Designing a minibinder for a sponge OB-fold protein

The target is the RecQ-mediated genome instability protein 1 C-terminal OB-fold domain-containing protein of Amphimedon queenslandica.

Target sequence: MLISINELKSLLRTHKAPPTVYVKATILRLNGSLSPDRGVWYLQVTIADGTGEMPAVLGNAPLEILIGINARGFYSVPRTQGEEGLRKCKEILSRLHCVMELTITNEPTITRLLDV

Starting binder: MSLKEMVEKYLEEVKENPSEDLEDILWDRNRDLFKAVEEAEGELKELLEEAFEAGMRFDFNLLMNDNPEFTEKFKEEFIEALERALEKLKEEE

Structure prediction before any mutation:
């Protein structure tokens, strides 16, 4: 179900959001630093479209794709590969505008970035 | 060098240096810390893993430079996690 952020926020307030939704959005800001959380990548963001903004977590699966390295193995690759993976991730996130698959849990989590 | 001695040295390095001077140290030491997590068991493994993850958060804040206001917070969290792991290592000796 592809919806606006404003519609999603309304569904969340009324506890009517389905388990998975889709929004077309940008990443407006990072709300923390990229970090591992229980052995997987985790990054808090604010996403926005023309109707509003909301907090979300950028999840492990899309981050592994963007960085090219899983969280547990990061320091096991050559340092130049690790630094380049982080640089490319930051660059892509800064210009990102795409459909995002959100899994609705306690923290809405971006589980896929489509057409990236 | 024993794991306890490595963690003691790492804790000193983090406490005694400004954050901008730590990047090379963080890379090498976080690699060593991860290896220690893989070899550890029980509560020590959990404490070392917490320290590794805090070290990684601190390192990535420095590398990505997105939120410099969080630098000292992440550094303090890393120091505290290393101290907890070191206390456990002292108990096991």

All structures and binding effects here are inferred by computation, not observed in experiments.

Round 1. In the starting binder, our first baseline, R57 rests against target S35. With R57→K, would the complex be more or less stable? Prediction: About equally stable. Lysine keeps the positive charge and the contact, which may explain the tie, and adds a backbone hydrogen bond to target S33. The baseline stays.

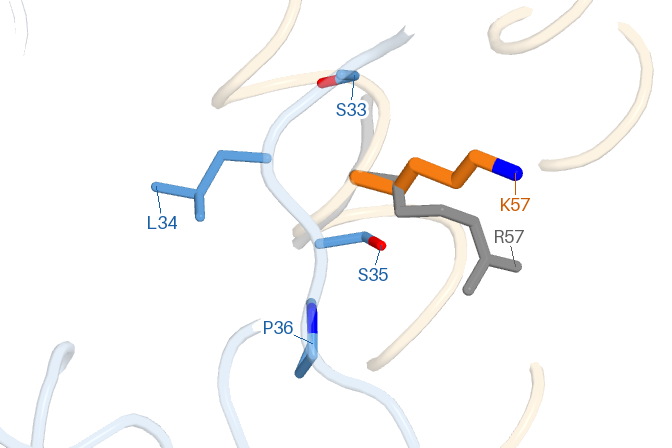
R57→K beside target S33 and S35, with the old side chain gray, the new one orange and target residues blue. Throughout, dashed lines are the polar contacts of just the one model drawn; the text goes by what most predictions agree on, which may be fewer bonds.

Round 2. Binder E46 and E50 have no steady partners, while E53 touches target P36 and hydrogen-bonds to the backbone of R38 and G39. Which direction does binding move with E46→D, E50→D and E53→D? Prediction: Upward. Binder D46, D50 and the unchanged E49 all form salt bridges with target R38, and D53 retains the bond to its backbone. The shorter acids seem to gather their charge around this arginine. All three mutations enter the baseline.

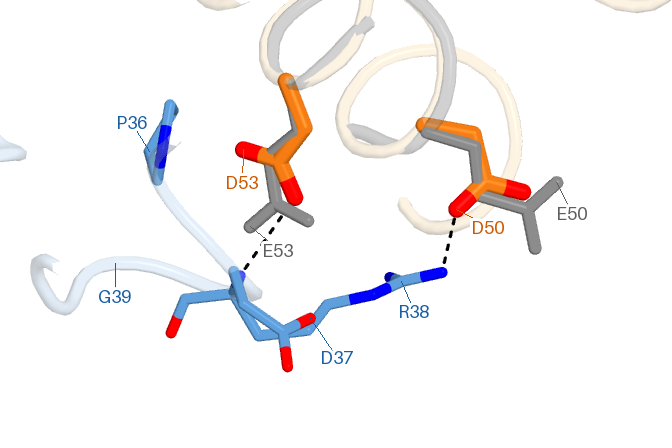
E53→D and E50→D beside target P36 through G39.

Round 3. Binder L26 grazes target Y75, R31 leans on it, and W27 lies against target F74, Y75, R79 and G82. Are L26→I, W27→D and R31→I together favourable or unfavourable for binding? Prediction: Unfavourable. D27 pairs with target R79, but binder D24 loses its own bridge there. An ion pair probably cannot replace tryptophan's broad surface. The mutations are dropped.

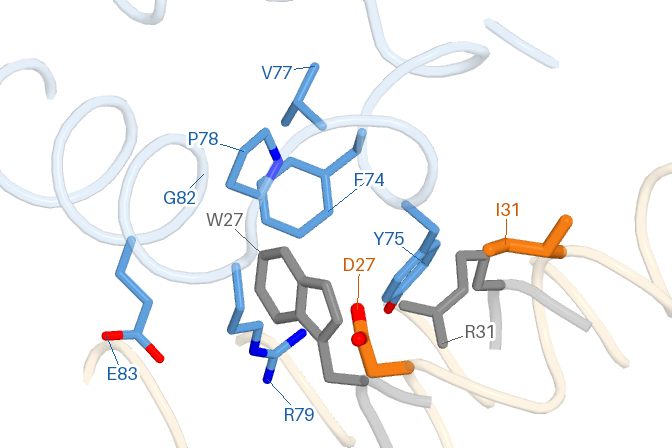
W27→D and R31→I near target F74, Y75 and R79.

Round 4. Binder E49 bridges to target R38 and R72, D53 meets target P36 and the R38 backbone, and D59 hydrogen-bonds to target Y75. What would you anticipate from E49→T, D53→L and D59→H? Prediction: Essentially no change. T49 loses its partners, L53 keeps only target P36, and H59 still bonds to Y75. New hydrogen bonds from binder R31 to the target backbone at Y75 and V77 may offset the losses. The baseline stays.

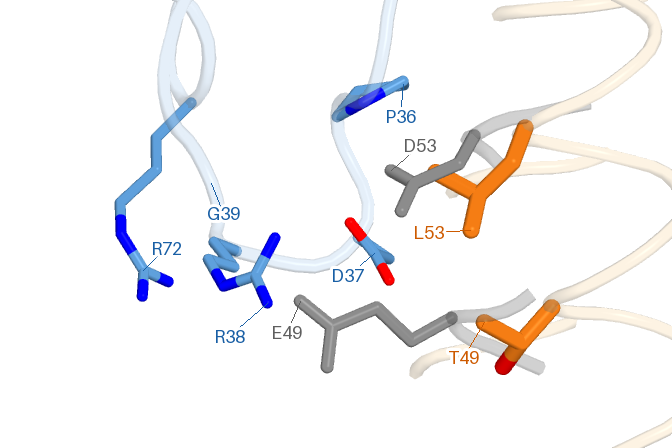
D53→L and E49→T with target P36, R38 and R72.

Round 5. Binder E23 skims target R79, F34 rests on target R72, and F70 has no steady contact. With E23→K, F34→W and F70→W, would binding suffer? Prediction: No, it would improve. K23 makes a backbone hydrogen bond to target R79, W34 stays on R72, and W70 reaches target G32. The larger rings may cover more surface, though no single mutation can be credited. All three join the baseline.

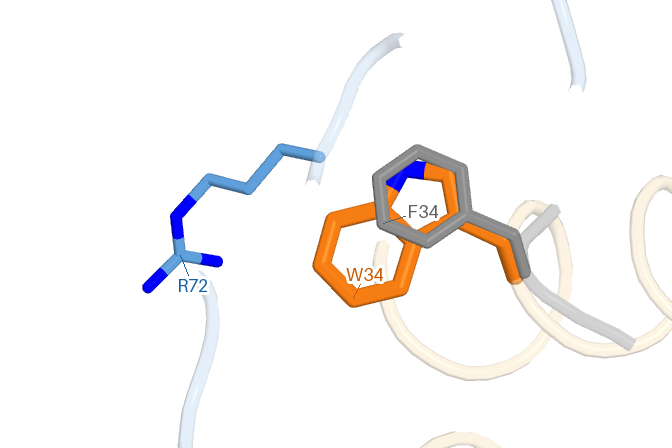
F34→W beside target R72.

Round 6. Binder D53 touches target P36 and bonds to the R38 backbone, close to the like-charged D37. Is binding preserved with D53→L alone? Prediction: No, it is greatly reduced. Leucine finds no steady contact, and binder D46 loses its bridge to target R38. Losing the hydrogen bond may loosen this region, but round 4 tolerated the same mutation, so its cost apparently depends on the surrounding sequence. D53 stays.

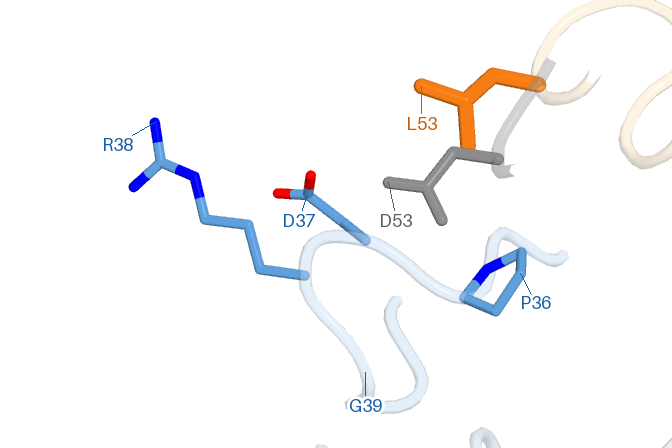
D53→L near target P36, D37 and R38.

Round 7. Binder R31 touches target Y75, D46 pairs with target R38, and M64 meets target K90. Would R31→Y, D46→E and M64→L make the complex more or less stable? Prediction: About equally stable. Y31 covers target Y75 and S76, while L64 touches target L86 and keeps a backbone bond to K90. These contacts may balance the salt bridge lost at binder position 46. The baseline is unchanged.

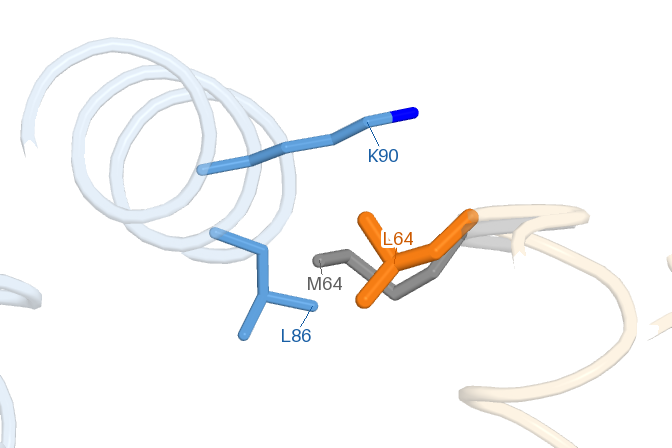
M64→L with target L86 and K90.

Round 8. Binder E49 and D53 hold target R38, and M56 nestles among target P36, W41, F74 and Y75. Which way does binding move with E49→M, D53→Q and M56→Q? Prediction: Sharply downward. M49 disengages, Q53 only brushes the target, and Q56 keeps just P36 and Y75. Binder D46 and D50 also lose their bridges to target R38, so disruption of the acidic cluster is a likely cause. None is kept.

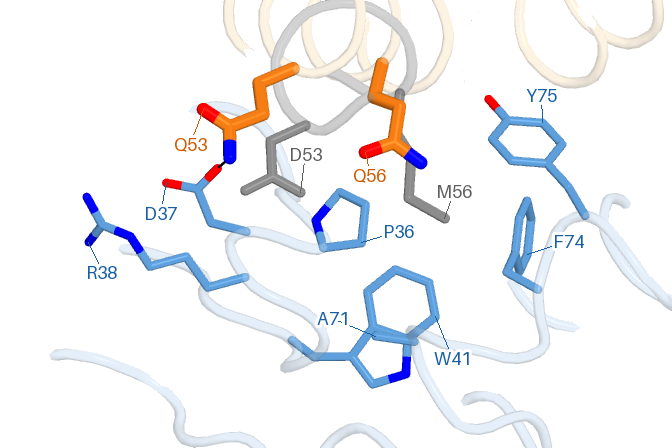
M56→Q and D53→Q among target P36, R38, W41, F74 and Y75.

Round 9. Binder K23 has a backbone bond to target R79, N30 hydrogen-bonds to target Y75, and binder F74 touches target S33. Is the combination K23→M, N30→D and F74→Q favourable for binding? Prediction: Strongly unfavourable. M23 keeps its bond and Q74 gains one to target S33, but D30 loses the bond to Y75. That loss, or removal of the binder's aromatic ring, may be responsible. The baseline stands.

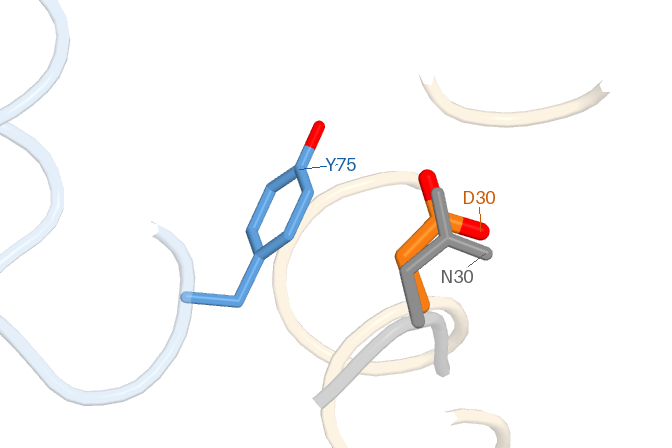
N30→D beside target Y75.

Round 10. Binder M56 contacts target P36, W41, F74 and Y75. What outcome would you anticipate from M56→S? Prediction: An improvement. Serine touches only target P36, but binder F52 now reaches P36 too, and binder F60 gains target S35 and Y75. A small side chain plausibly lets these neighbouring rings settle closer. S56 enters the baseline.

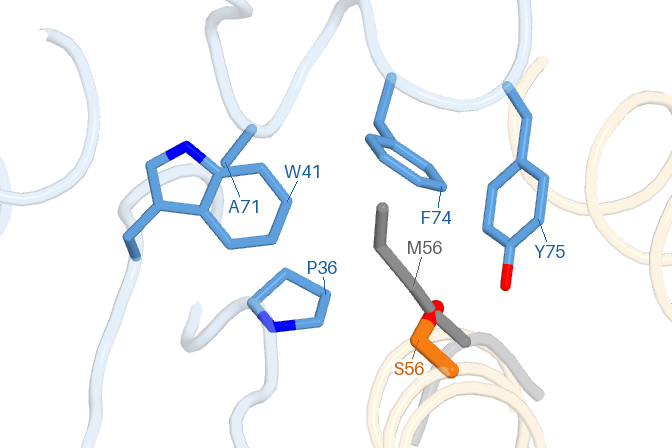
M56→S among target P36, W41, F74 and Y75.

Round 11. Binder W27 lies against target F74, Y75 and R79, while D46 and E49 engage target R38. Would binding suffer with W27→Y, D46→S and E49→S? Prediction: Yes, severely. Y27 hydrogen-bonds to the target backbone but loses target F74, and both serines scarcely reach R38. Less charge and a smaller ring could both contribute. The mutations are discarded.

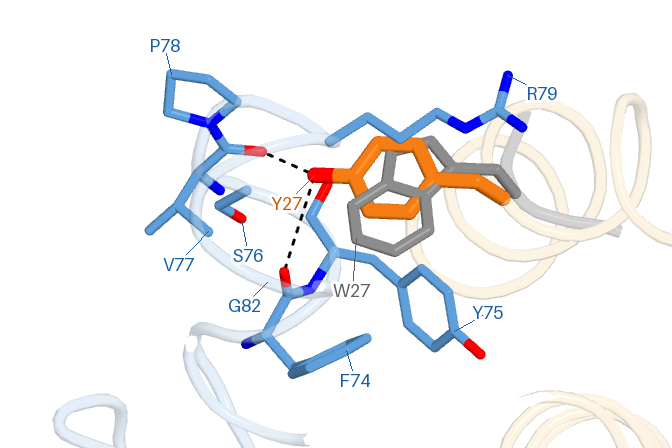
W27→Y near target F74, Y75, V77 and R79.

Round 12. Binder N61 has a backbone bond to target S33, L63 touches target E83 and L86, and M64 meets target L34 and K90. Is binding preserved with N61→Q, L63→K and M64→F? Prediction: Yes, essentially preserved. Q61 loses the bond, K63 keeps the same partners, and F64 adds target L86. This patch seems tolerant of different bulky side chains. The baseline stays.

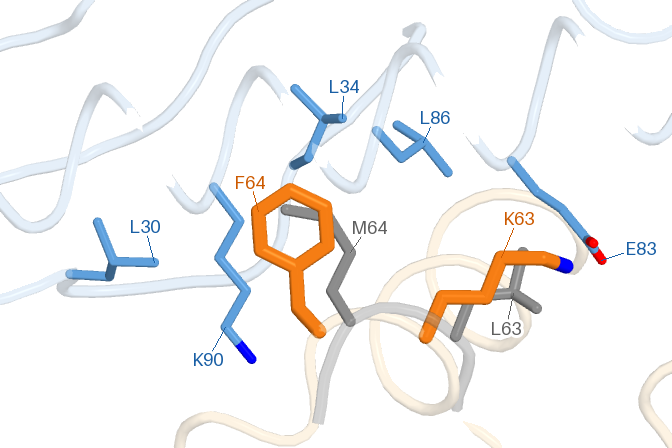
M64→F and L63→K with target L34, E83, L86 and K90.

Round 13. Binder D24 pairs with target R79, F52 touches target P36 and Y75, and D53 meets target P36 and R38. Would D24→T, F52→L and D53→Y leave the complex more or less stable? Prediction: Less stable. T24 trades its salt bridge for a backbone bond, and L52 loses target P36. Y53 spreads across target P36 to R38, which perhaps fails to repay the lost charges and the ring at position 52. None is carried forward.

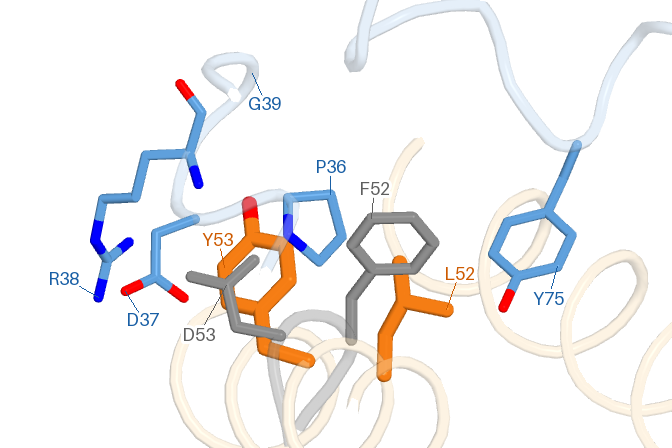
D53→Y and F52→L near target P36, R38 and Y75.

Round 14. Binder F74 rests against target S33. Which direction does binding move with F74→Y? Prediction: Upward. The ring keeps its contact, and tyrosine adds a hydrogen bond to the S33 backbone, presumably through its hydroxyl. Binder R57 and D66 gain bonds to target S35 and S33 respectively, and W70 reaches target L30. Pairing a ring with a polar tip seems to suit this loop. Y74 joins the baseline.

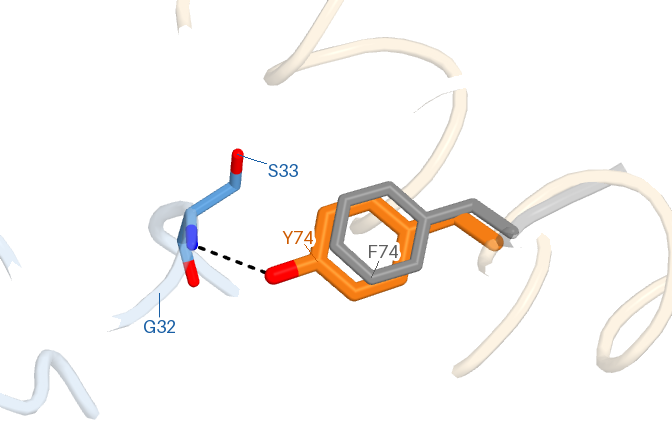
Binder F74→Y beside target G32 and S33.

Round 15. Binder D50 and D53 engage the side chain and backbone of target R38, and Y74 bonds to target S33. Are D50→E, D53→S and Y74→F together favourable or unfavourable? Prediction: Strongly unfavourable. E50 loses its bridge, S53 makes only glancing contact, and binder F74 lacks the hydrogen bond. Binder E49 also loses its bridge to target R38, so two anchoring sites probably weaken together. The baseline stands.

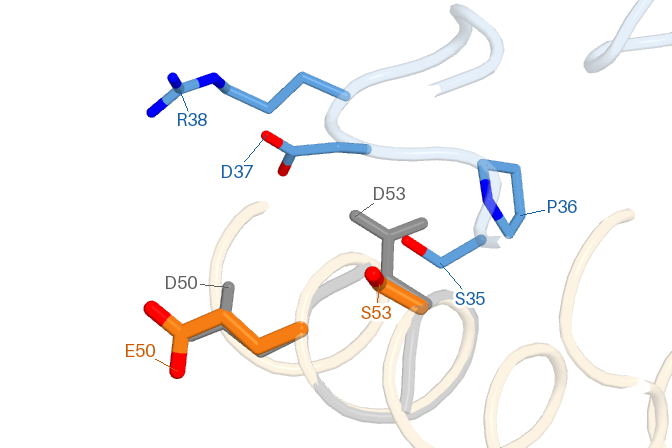
D53→S and D50→E beside target S35 through R38.

Round 16. Binder K23 grazes target R79, D50 pairs with target R38, and Y74 lies on target S33. What would you expect from K23→R, D50→M and Y74→E? Prediction: A large decline. R23 bridges to target E83 but sits near the positive R79, M50 has no steady partner, and E74 bonds to target S33 without lying against it. Losing the acid at 50 and the ring at 74 likely outweighs the gains. All are dropped.

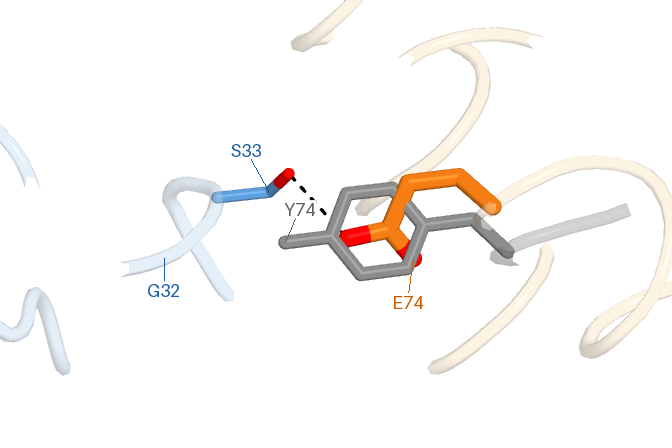
Y74→E near target G32 and S33.

Round 17. Binder E49 lies against target R38 and forms a salt bridge with it. Would binding suffer with E49→Q? Prediction: Yes, severely. Glutamine, similar in size but neutral, keeps the contact without the bridge. This points to charge as important in this baseline, although round 4 tolerated threonine here amid other mutations. E49 stays.

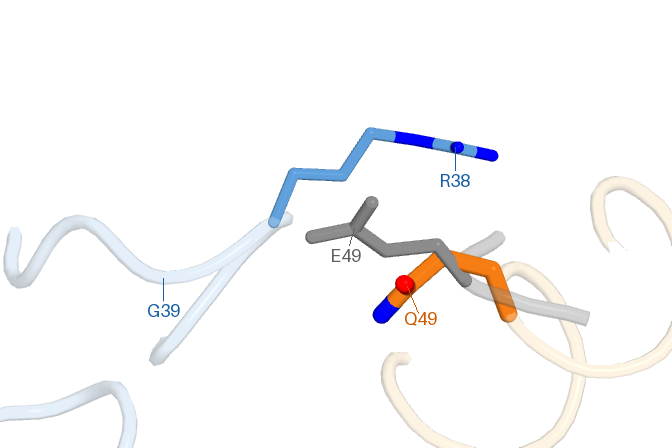
E49→Q beside target R38 and G39.

Round 18. Binder W70 covers target L30, N31 and G32. Is binding preserved with W70→E? Prediction: No, it is reduced. Glutamate makes no steady contact, probably because this uncharged stretch suits a broad ring and offers an acid no opposite charge. W70 stays.

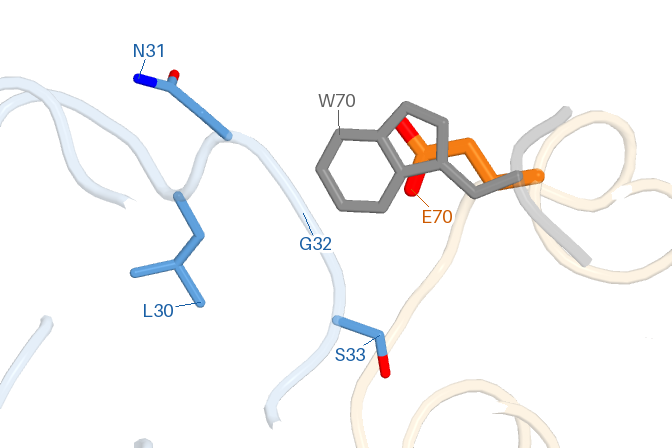
W70→E near target L30 through S33.

The best design is the baseline from round 14, predicted to bind far better than the start. It carries E23→K, F34→W, E46→D, E50→D, E53→D, M56→S, F70→W and F74→Y.

Final binder: MSLKEMVEKYLEEVKENPSEDLKDILWDRNRDLWKAVEEAEGELKDLLEDAFDAGSRFDFNLLMNDNPEWTEKYKEEFIEALERALEKLKEEE

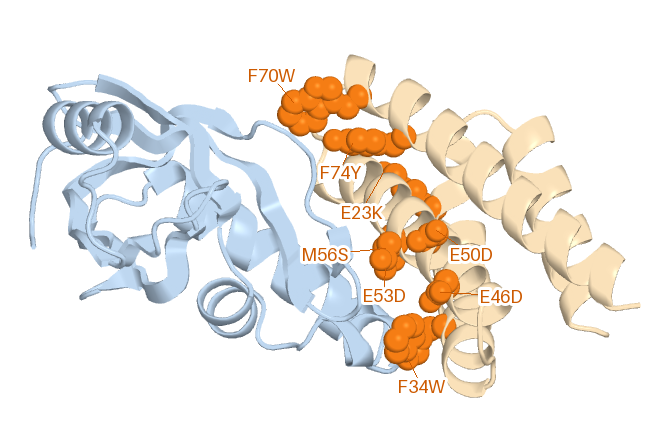
The final complex, with the target pale blue, the binder pale orange and side chains that differ from the start as orange spheres.

What does this target want from a binder? The predictions favour an acidic cluster around target R38, with binder E49 and D50 pairing with its charge and D53 holding its backbone. They also favour aromatic side chains: binder W27, F52 and F60 around target Y75, W70 over target L30 to G32, and Y74 bonding to target S33. Binder N30 and D59 supply hydrogen bonds to target Y75, and at binder position 56 a small serine is preferred to methionine despite touching less. Binder positions 57, 61, 63 and 64 appear to allow some variation.

The predictions argue against neutralising E49, placing leucine alone at 53, or exchanging W70 for an acid. Combinations that replace W27 or remove the ring at binder position 74 also fare poorly, though those effects are not isolated.